# Reshaping a minibinder against albonoursin synthase

On albonoursin synthase from Streptomyces noursei, a small hydrophobic patch lies beside a loop with exposed backbone, and arginines are scattered around both. This is the surface covered by a 67-residue, three-helix minibinder.

Target sequence: MRRHPSHSPYRGGCEVRPKRRGLMLAHSSSESPPESLPDAWTVLKTRTAVRNYAKEPVDDALIEQLLEAMLAAPTASNRQAWSFMVVRRPAAVRRLRAFSPGVLGTPAFFVVACVDRSLTDNLSPKLSQKIYDTSKLCVAMAVENLLLAAHAAGLGGCPVGSFRSDIVTSMLGIPEHIEPMLVVPIGRPATALVPSQRRAKNEVVNYESWGNRAAAPTA

Starting binder: MSKLSEETIERVVREYREILREEGFDDPGNELGRRLYRSALEERRRYLENLPEMDPEAAEEIIRELE

The two are predicted to dock like this:
């Protein structure tokens, strides 16, 4: 149910709230309550690249949950100029790894994240290029959501740009207007996670004007 | 920056070679497959040779696991 739009000073309106709450209870009666998720800050700060994986398969239901998180990423003007391939059959996984030099271990599955170029077919070249450039950013944000969700679920992955696009396109039947941007191996980490070294915040963050590396004083 | 040893590079490349052969890319009479086979192995080798400079964390991970 949606609230009637209103200005806060004039109405305490909320979207009329159907009893979604009660209906959801009926469907969860045969399942445990959702397990506690890791604190969002912990997930954000501890996610790291995972390049070697246990042989354990990943449940299809979990894969679907990860994809839902991925698709929640923002896109310019809500264009959603993207498409994704999920590759999980063992033979296909081995083949995709073989033609992706940046994929080191054998994951449980891949997500191949693509830009959909068809949304600009009837636009000027200048506008098409702008939308394309922005779409690459949106695909990268979707992949980061995917990696964060994987990490929260005890999995890990790596965004790989080093792959044979011609072979990946051919073996997956990807049409001409769909362009693979990243190959994302995902699986359960085979070894303990090793945090990446990070540059100091005061080397990369500027406040108000370029060169001002000090945070605003607290009051 | 430590280079990956030739032994380590060959060990990793051997795994990919086995996969490509199992999939028939090196079979007699498969001319397209044999070109892809050679190309894929060469690309993998070059990637590993450049890895310490390009992605030192990935190179250190291989060293920890295979050397």
């Amino acid at each position: 149910m949606r609230r009637h739009p209103s200005h806060s000073p004039y109405r305490g309106g909320c979207e009329v709230r159907p009893k979604r709450r009660g209906l959801m209870l009926a469907h969860s009666s045969s399942e445990s309550p959702p397990e506690s998720l890791p604190d969002a800050w912990t997930v954000l700060k501890t996610r790291t690249a995972v390049r070697n994986y246990a042989k354990e398969p990943v449940d299809d239901a979990l894969i679907e949950q990860l994809l839902e998180a991925m698709l929640a990423a923002p896109t310019a003007s809500n264009r959603q100029a993207w498409s994704f391939m999920v590759v999980r059959r063992p033979a296909a996984v081995r083949r995709l790894r073989a033609f992706s030099p940046g994929v080191l271990g054998t994951p449980a599955f891949f997500v191949v994240a693509c830009v959909d170029r068809s949304l600009t077919d009837n636009l000027s070249p200048k506008l098409s290029q702008k939308i394309y450039d922005t779409s690459k950013l949106c695909v990268a944000m979707a992949v980061e959501n995917l990696l964060l969700a994987a990490h929260a679920a005890g999995l890990g992955g790596c965004p790989v740009g080093s792959f044979r696009s011609d072979i990946v396109t051919s073996m997956l039947g990807i049409p001409e207007h769909i362009e693979p941007m990243l190959v994302v191996p995902i699986g359960r980490p085979a070894t303990a996670l090793v945090p990446s070294q990070r540059r100091a915040k005061n080397e990369v963050v500027n406040y108000e004007s370029w060169g001002n590396r000090a945070a605003a004083p607290t009051a | 920056m430590s280079k990956l040893s030739e032994e380590t590079i060959e060990r990793v490349v051997r795994e990919y070679r086995e996969i490509l052969r199992e999939e028939g890319f090196d079979d007699p009479g498969n001319e397209l497959g044999r070109r892809l086979y050679r190309s894929a192995l060469e690309e993998r080798r070059r990637y590993l040779e450049n890895l310490p400079e390009m992605d030192p964390e990935a190179a250190e991970e291989i060293i920890r696991e295979l050397e």

Every structure and binding outcome here is a computational prediction, and none comes from an assay.

The binder's first helix lies along target Arg94 to Phe99, its second crosses the target's Ser100 to Leu104 loop and meets Arg164, and its third reaches target Arg51, Asn52 and Ser196. A script makes each design from the best so far, called the reference.

## Methionine in place of Tyr16, aspartate in place of Glu43

Predicted binding surpasses that of the starting binder. On the first helix, Met16 still rests against target Arg97 and Ala98 but gives up tyrosine's hydrogen bonds to the Val103 and Leu104 backbone. On the second, Asp43 keeps the salt bridge to target Arg164 with a shorter side chain. Either replacement could be responsible, and both carry forward.

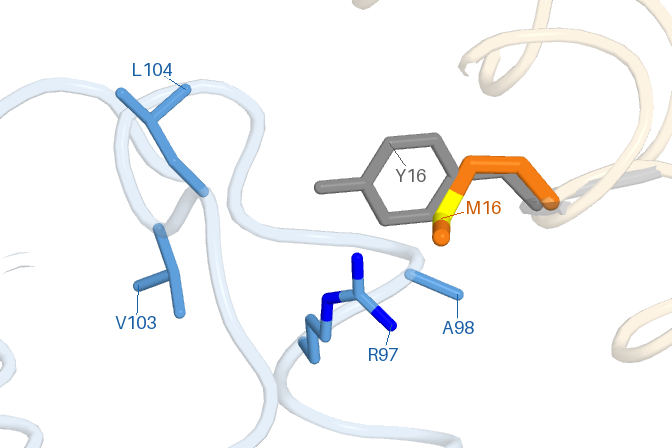
Methionine (orange) in place of Tyr16 (gray), with target Arg97, Ala98, Val103 and Leu104 (blue). Throughout, dashed lines are the polar contacts of just the one model drawn; the description keeps to bonds found in a majority of the models.

## Tryptophan in place of Glu15, tyrosine in place of Glu61

Weighed against the reference, this design's modelled binding is worse. Salt bridges to target Arg97 and Arg51 disappear with the glutamates. Trp15 finds no lasting partner, while Tyr61 lies against target Arg51 and Asn52, apparently too little compensation.

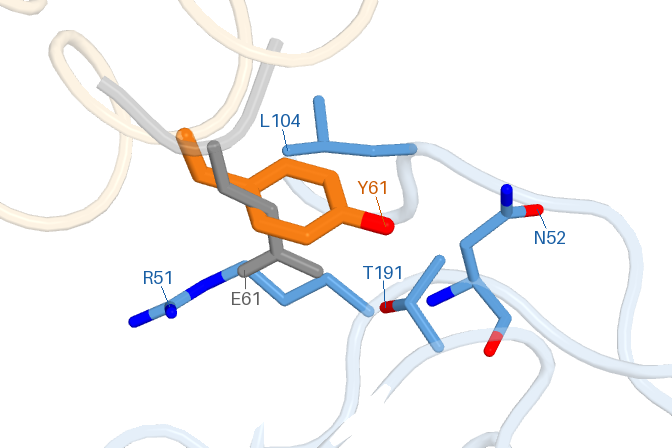
Tyrosine in place of Glu61, with target Arg51, Asn52, Leu104 and Thr191.

## Arginine in place of Ile63

With this replacement, binding is likely to be slightly better. Neither side chain at this third-helix position holds a contact with the target, so the interface does not explain the gain. Arg63 joins the reference.

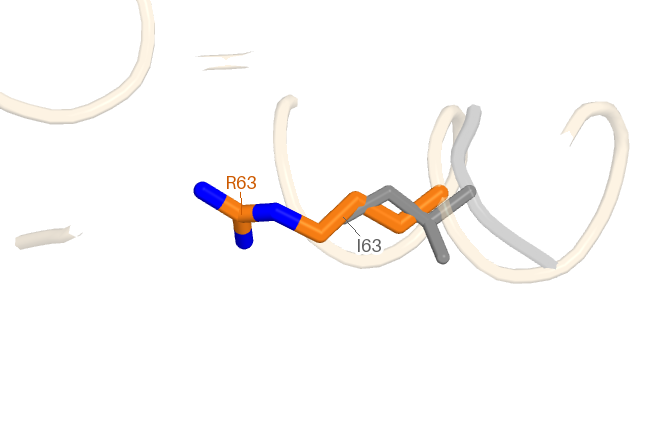
Arginine in place of Ile63, with no target residue near enough to draw.

## Alanine in place of Ser39, serine in place of Asp43, leucine in place of Arg44

Next to the reference, this design is predicted to bind far worse. Binder Arg44 donates hydrogen bonds to the backbone of target Arg97, Ser100, Pro101 and Val103, which leucine's side chain cannot do. Target Arg164 also loses its bond to binder Ser39, and its salt bridge becomes a hydrogen bond to Ser43.

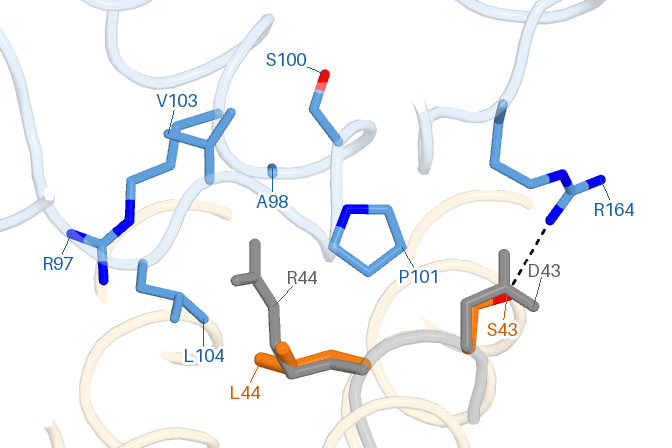
Leucine in place of Arg44 and serine in place of Asp43, with target Arg97, Pro101, Val103 and Arg164.

## Threonine in place of Asp43

Computed affinity turns out lower. Threonine touches target Pro101 and hydrogen-bonds to Arg164, but a neutral hydroxyl seems a poor substitute for a carboxylate facing that positive charge.

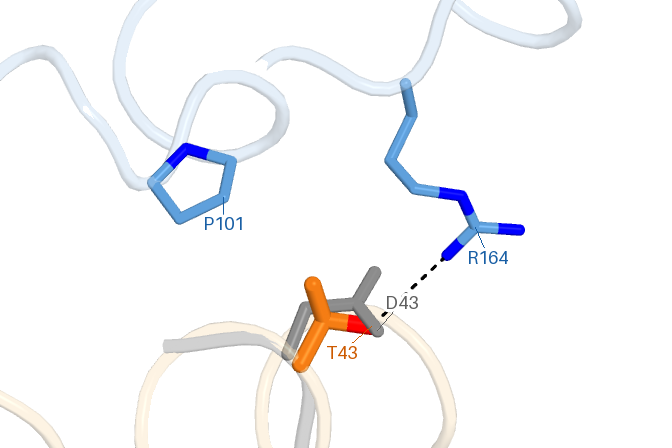
Threonine in place of Asp43, with target Pro101 and Arg164.

## Aspartate in place of Ser39, glutamine in place of Tyr47, tryptophan in place of Glu61

Predicted binding trails far behind that of the reference. The original residues meet target Arg164, the Pro101 loop and Arg51, respectively. The altered binder cannot be placed reliably, so its contacts offer no explanation.

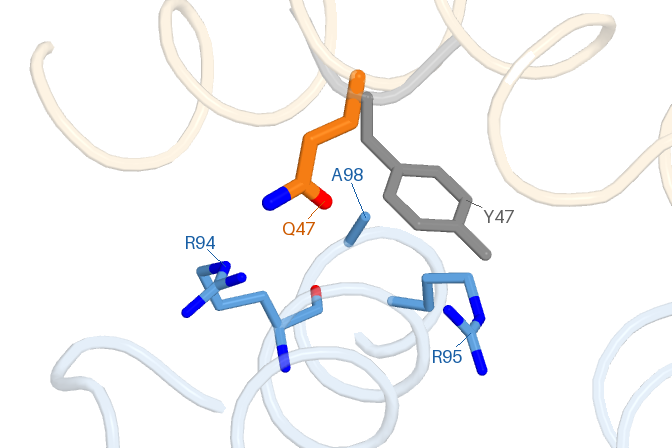
Glutamine in place of Tyr47, with the old binder laid onto the new pose beside target Arg94, Arg95 and Ala98.

## Glutamate in place of Arg14, glutamine in place of Tyr37, asparagine in place of Asp55

Compared with the reference, modelled binding is judged better. Binder positions 14 and 37 have no persistent target contact before or after, and loop residue 55 gives up its salt bridge to target Arg51. Elsewhere, binder Glu23 gains contact with target Ala91, and binder Tyr47 with target Leu104. The benefit may be indirect and cannot be assigned to one replacement. All three carry forward.

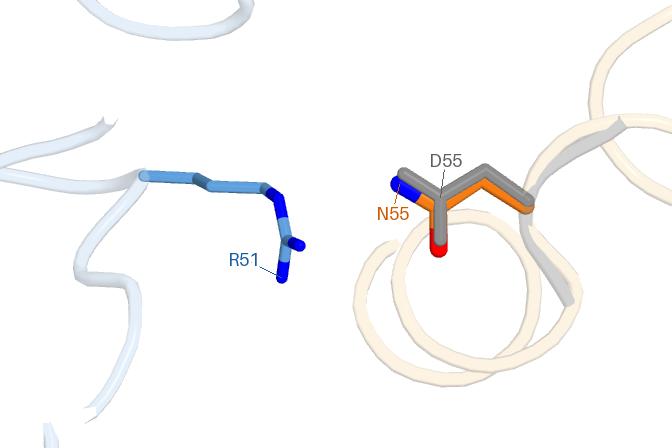
Asparagine in place of Asp55, with target Arg51.

## Arginine in place of Met16, tryptophan in place of Phe25, threonine in place of Asp43

If these replacements are made, binding is expected to be far poorer. No trustworthy pose emerges. Threonine has already cost something alone, and a positive charge where Met16 meets target Arg97, or extra bulk where Phe25 meets target Phe99, may add to that.

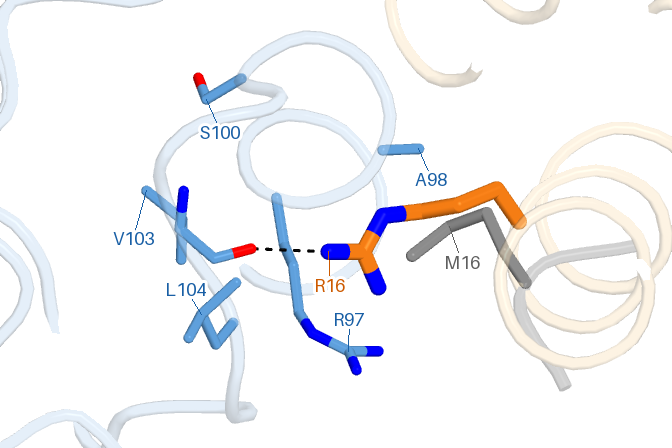
Arginine in place of Met16, with target Arg97, Ala98, Val103 and Leu104.

## Phenylalanine in place of Met16

This design is predicted to bind about as well as the reference. The ring covers target Arg97 and Ala98 just as methionine does, suggesting room for different hydrophobic shapes. Met16 stays.

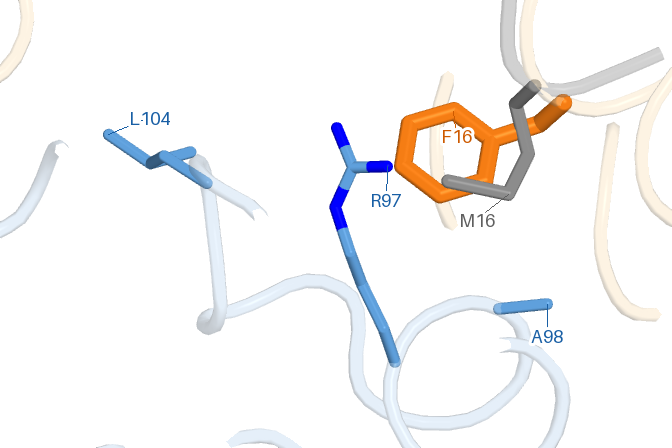
Phenylalanine in place of Met16, with target Arg97, Ala98 and Leu104.

## Methionine in place of Leu36, glutamate in place of Ser39, valine in place of Ala40

Computed affinity comes out far lower, even though Glu39 gains a salt bridge to target Arg164. Met36 keeps target Ile167 but loses Phe99, which Val40 still touches. Branched valine may crowd a spot where alanine lets the second helix sit close, though this design cannot isolate that effect.

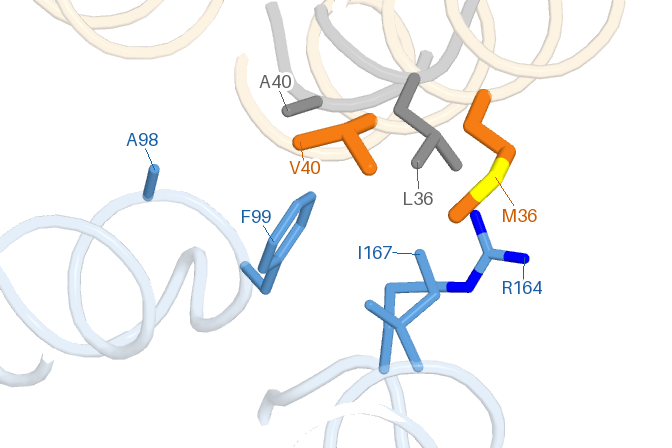
Valine in place of Ala40 and methionine in place of Leu36, with target Ala98, Phe99, Arg164 and Ile167.

## Leucine in place of Arg44, alanine in place of Glu57

Modelled binding falls short of the reference's. Leu44 touches target Pro101 without arginine's backbone bonds, and Ala57 loses glutamate's hydrogen bonds to target Ser196 and the Gln197 backbone. Both losses could contribute.

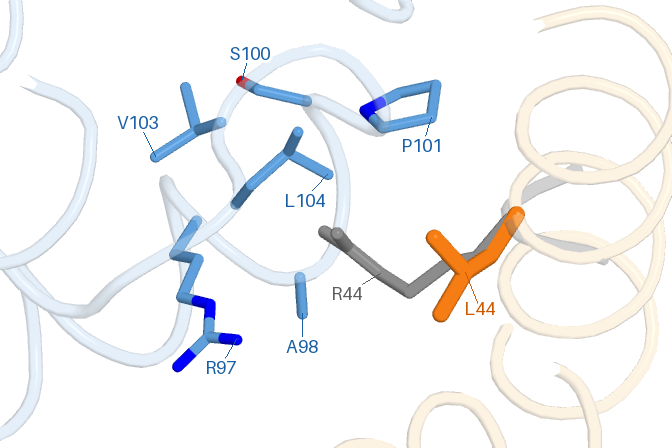
Leucine in place of Arg44, with target Arg97, Ser100, Pro101 and Val103.

## Glutamine in place of Thr8, phenylalanine in place of Met16, glutamate in place of Gln37

Set against the reference, predicted binding is worse. Phe16 again covers target Arg97 and Ala98. Its neutral result alone points toward the other replacements or the combination, but neither binder position 8 nor 37 steadily touches the target, leaving the cause unclear.

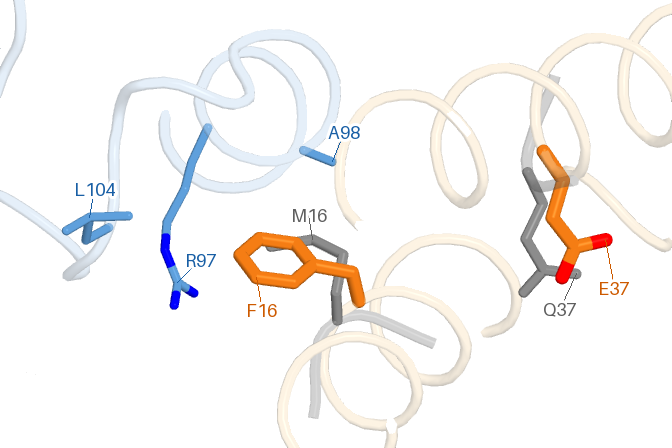
Phenylalanine in place of Met16 and glutamate in place of Gln37, with target Arg97, Ala98 and Leu104.

## Tyrosine in place of Asp43

With tyrosine here, binding is expected to be poorer. The ring spreads over target Pro101, Phe163 and Arg164, but the salt bridge is gone. As with threonine, added packing seems not to repay the missing charge.

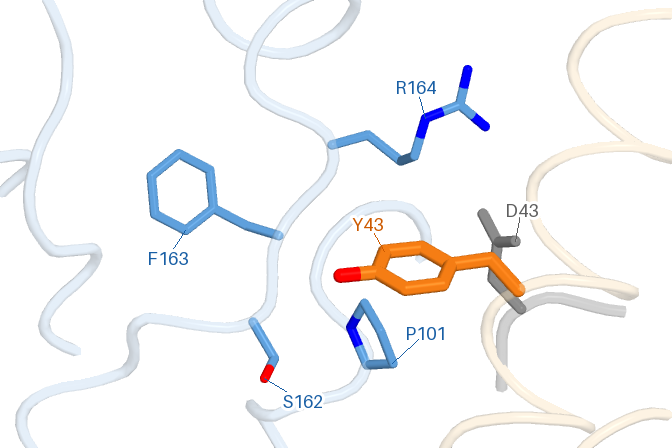
Tyrosine in place of Asp43, with target Pro101, Ser162, Phe163 and Arg164.

## Tryptophan in place of Phe25, tyrosine in place of Ser39, alanine in place of Glu57

Beside the reference, this design is modelled to bind worse. In the binder's loop, Trp25 reaches target Arg95 as well as Phe99. However, Tyr39 only grazes target Arg164, Ala57 releases target Ser196 and Gln197, and binder Glu23 loses its salt bridge to Arg95. The polar losses may outweigh the larger ring's contact.

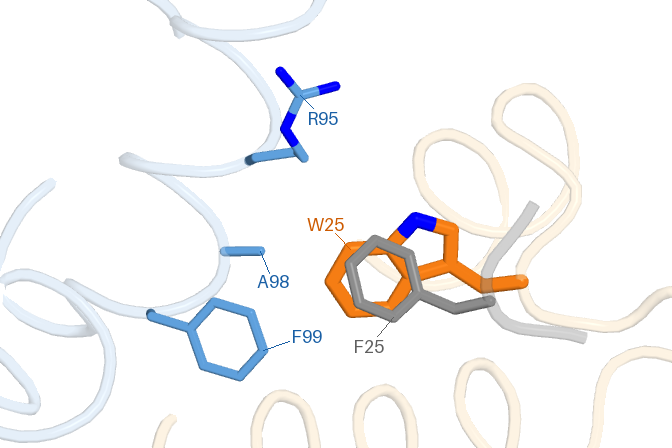
Tryptophan in place of Phe25, with target Arg95, Ala98 and Phe99.

## Aspartate in place of Ala58, tyrosine in place of Glu61

Predicted affinity turns out far lower. Asp58 takes over Glu61's salt bridge to target Arg51, and both new residues touch target Leu104, which binder Tyr47 no longer reaches. Crowding is possible, but the contacts do not readily explain so large a drop.

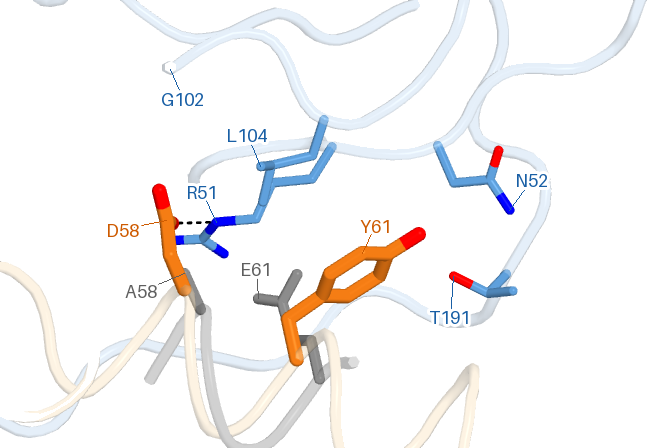
Tyrosine in place of Glu61 and aspartate in place of Ala58, with target Arg51, Asn52 and Leu104.

## Leucine in place of Arg44

Computed binding trails that of the reference. Now tested alone, leucine again keeps contact with target Pro101 while forfeiting the backbone hydrogen bonds. This suggests that arginine's polar tip is worth having, even near the like charge of target Arg97.

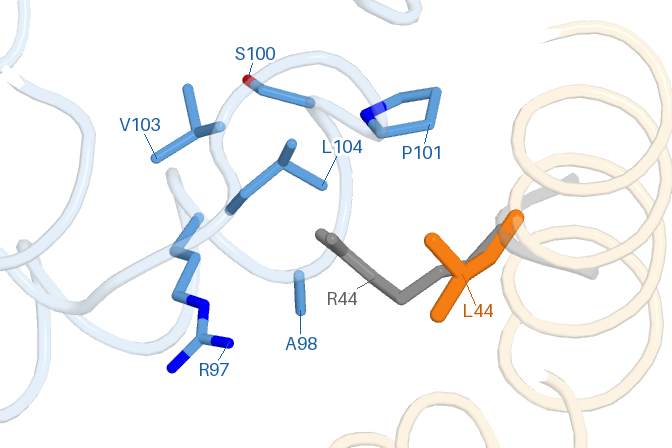
Leucine in place of Arg44, with target Arg97, Ser100, Pro101 and Val103.

## Lysine in place of Arg44

Against the reference, modelled binding is judged worse. Lysine keeps the charge and the bonds to the backbone of target Pro101 and Val103, but misses Arg97 and Ser100. Arginine's broad guanidinium group probably spans carbonyls that a single amino group cannot.

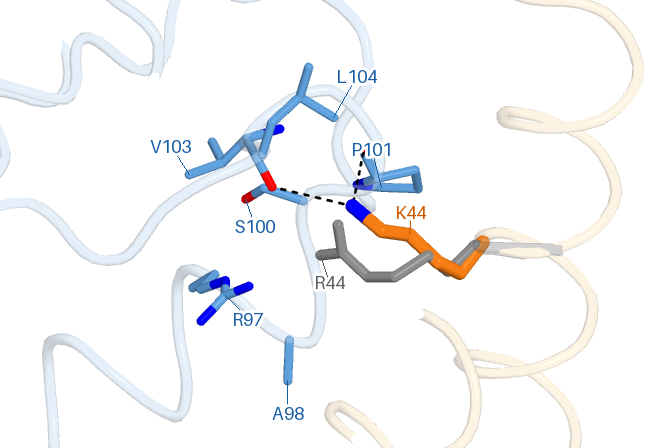
Lysine in place of Arg44, with target Arg97, Ser100, Pro101 and Val103.

## Isoleucine in place of Tyr47

If this replacement is made, binding is expected to weaken. From the second helix, tyrosine covers target Pro101, Gly102, Leu104 and Ser162, whereas isoleucine reaches only Pro101. Binder Arg44 also loses some backbone bonds, so the ring may help support its neighbor.

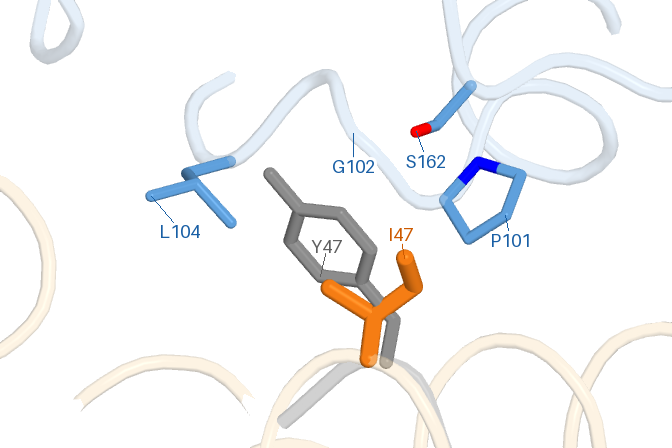
Isoleucine in place of Tyr47, with target Pro101, Gly102, Leu104 and Ser162.

## Glutamine in place of Tyr47, asparagine in place of Glu65

Next to the reference, this design is predicted to bind slightly worse. Gln47 loses much of the ring's coverage but keeps target Pro101 and hydrogen-bonds to Ser162, perhaps softening the loss. The shorter Asn65 drops the hydrogen bond to target Asn52.

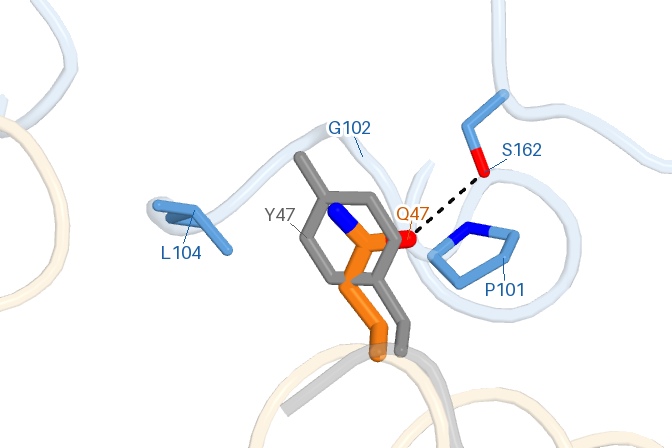
Glutamine in place of Tyr47, with target Pro101, Gly102, Leu104 and Ser162.

## What this target wants from a binder

The best design carries Glu14, Met16, Gln37, Asp43, Asn55 and Arg63. It is predicted to bind far better than the starting binder, with a confidently modelled interface.

Final binder: MSKLSEETIERVVEEMREILREEGFDDPGNELGRRLQRSALEDRRRYLENLPEMNPEAAEEIRRELE

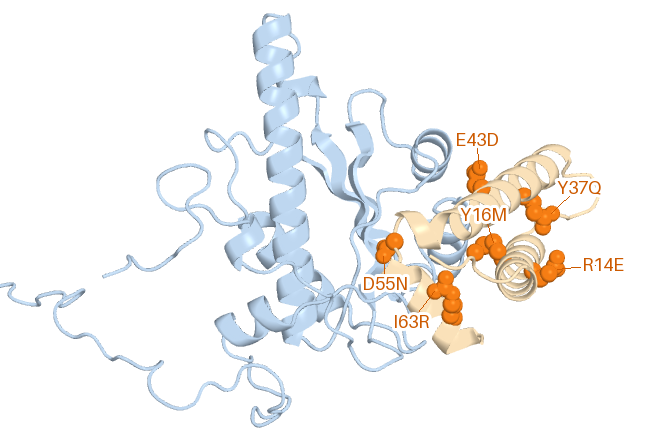
The final complex, with the target pale blue, the binder pale orange and the changed side chains as orange spheres.

The predictions favor arginine at binder position 44 to hydrogen-bond the target's loop backbone, tyrosine at 47 to cover that loop, and an acid at 43 facing target Arg164. Position 16 accepts either methionine or phenylalanine against target Arg97 and Ala98.

Other preferences are less certain, because those positions change only in groups or not at all. The best design keeps hydrophobic Leu20, Phe25, Leu36 and Ala40 around target Ala98 and Phe99, and a small Ser39 beside target Arg164. Its glutamates at 23, 57, 61 and 65 meet target Arg95, Ser196, Arg51 and Asn52, respectively.

The predictions discourage removing the charge at binder position 43, replacing Arg44 even with lysine, and, more tentatively, trading the interface's other polar side chains for bulky aromatics.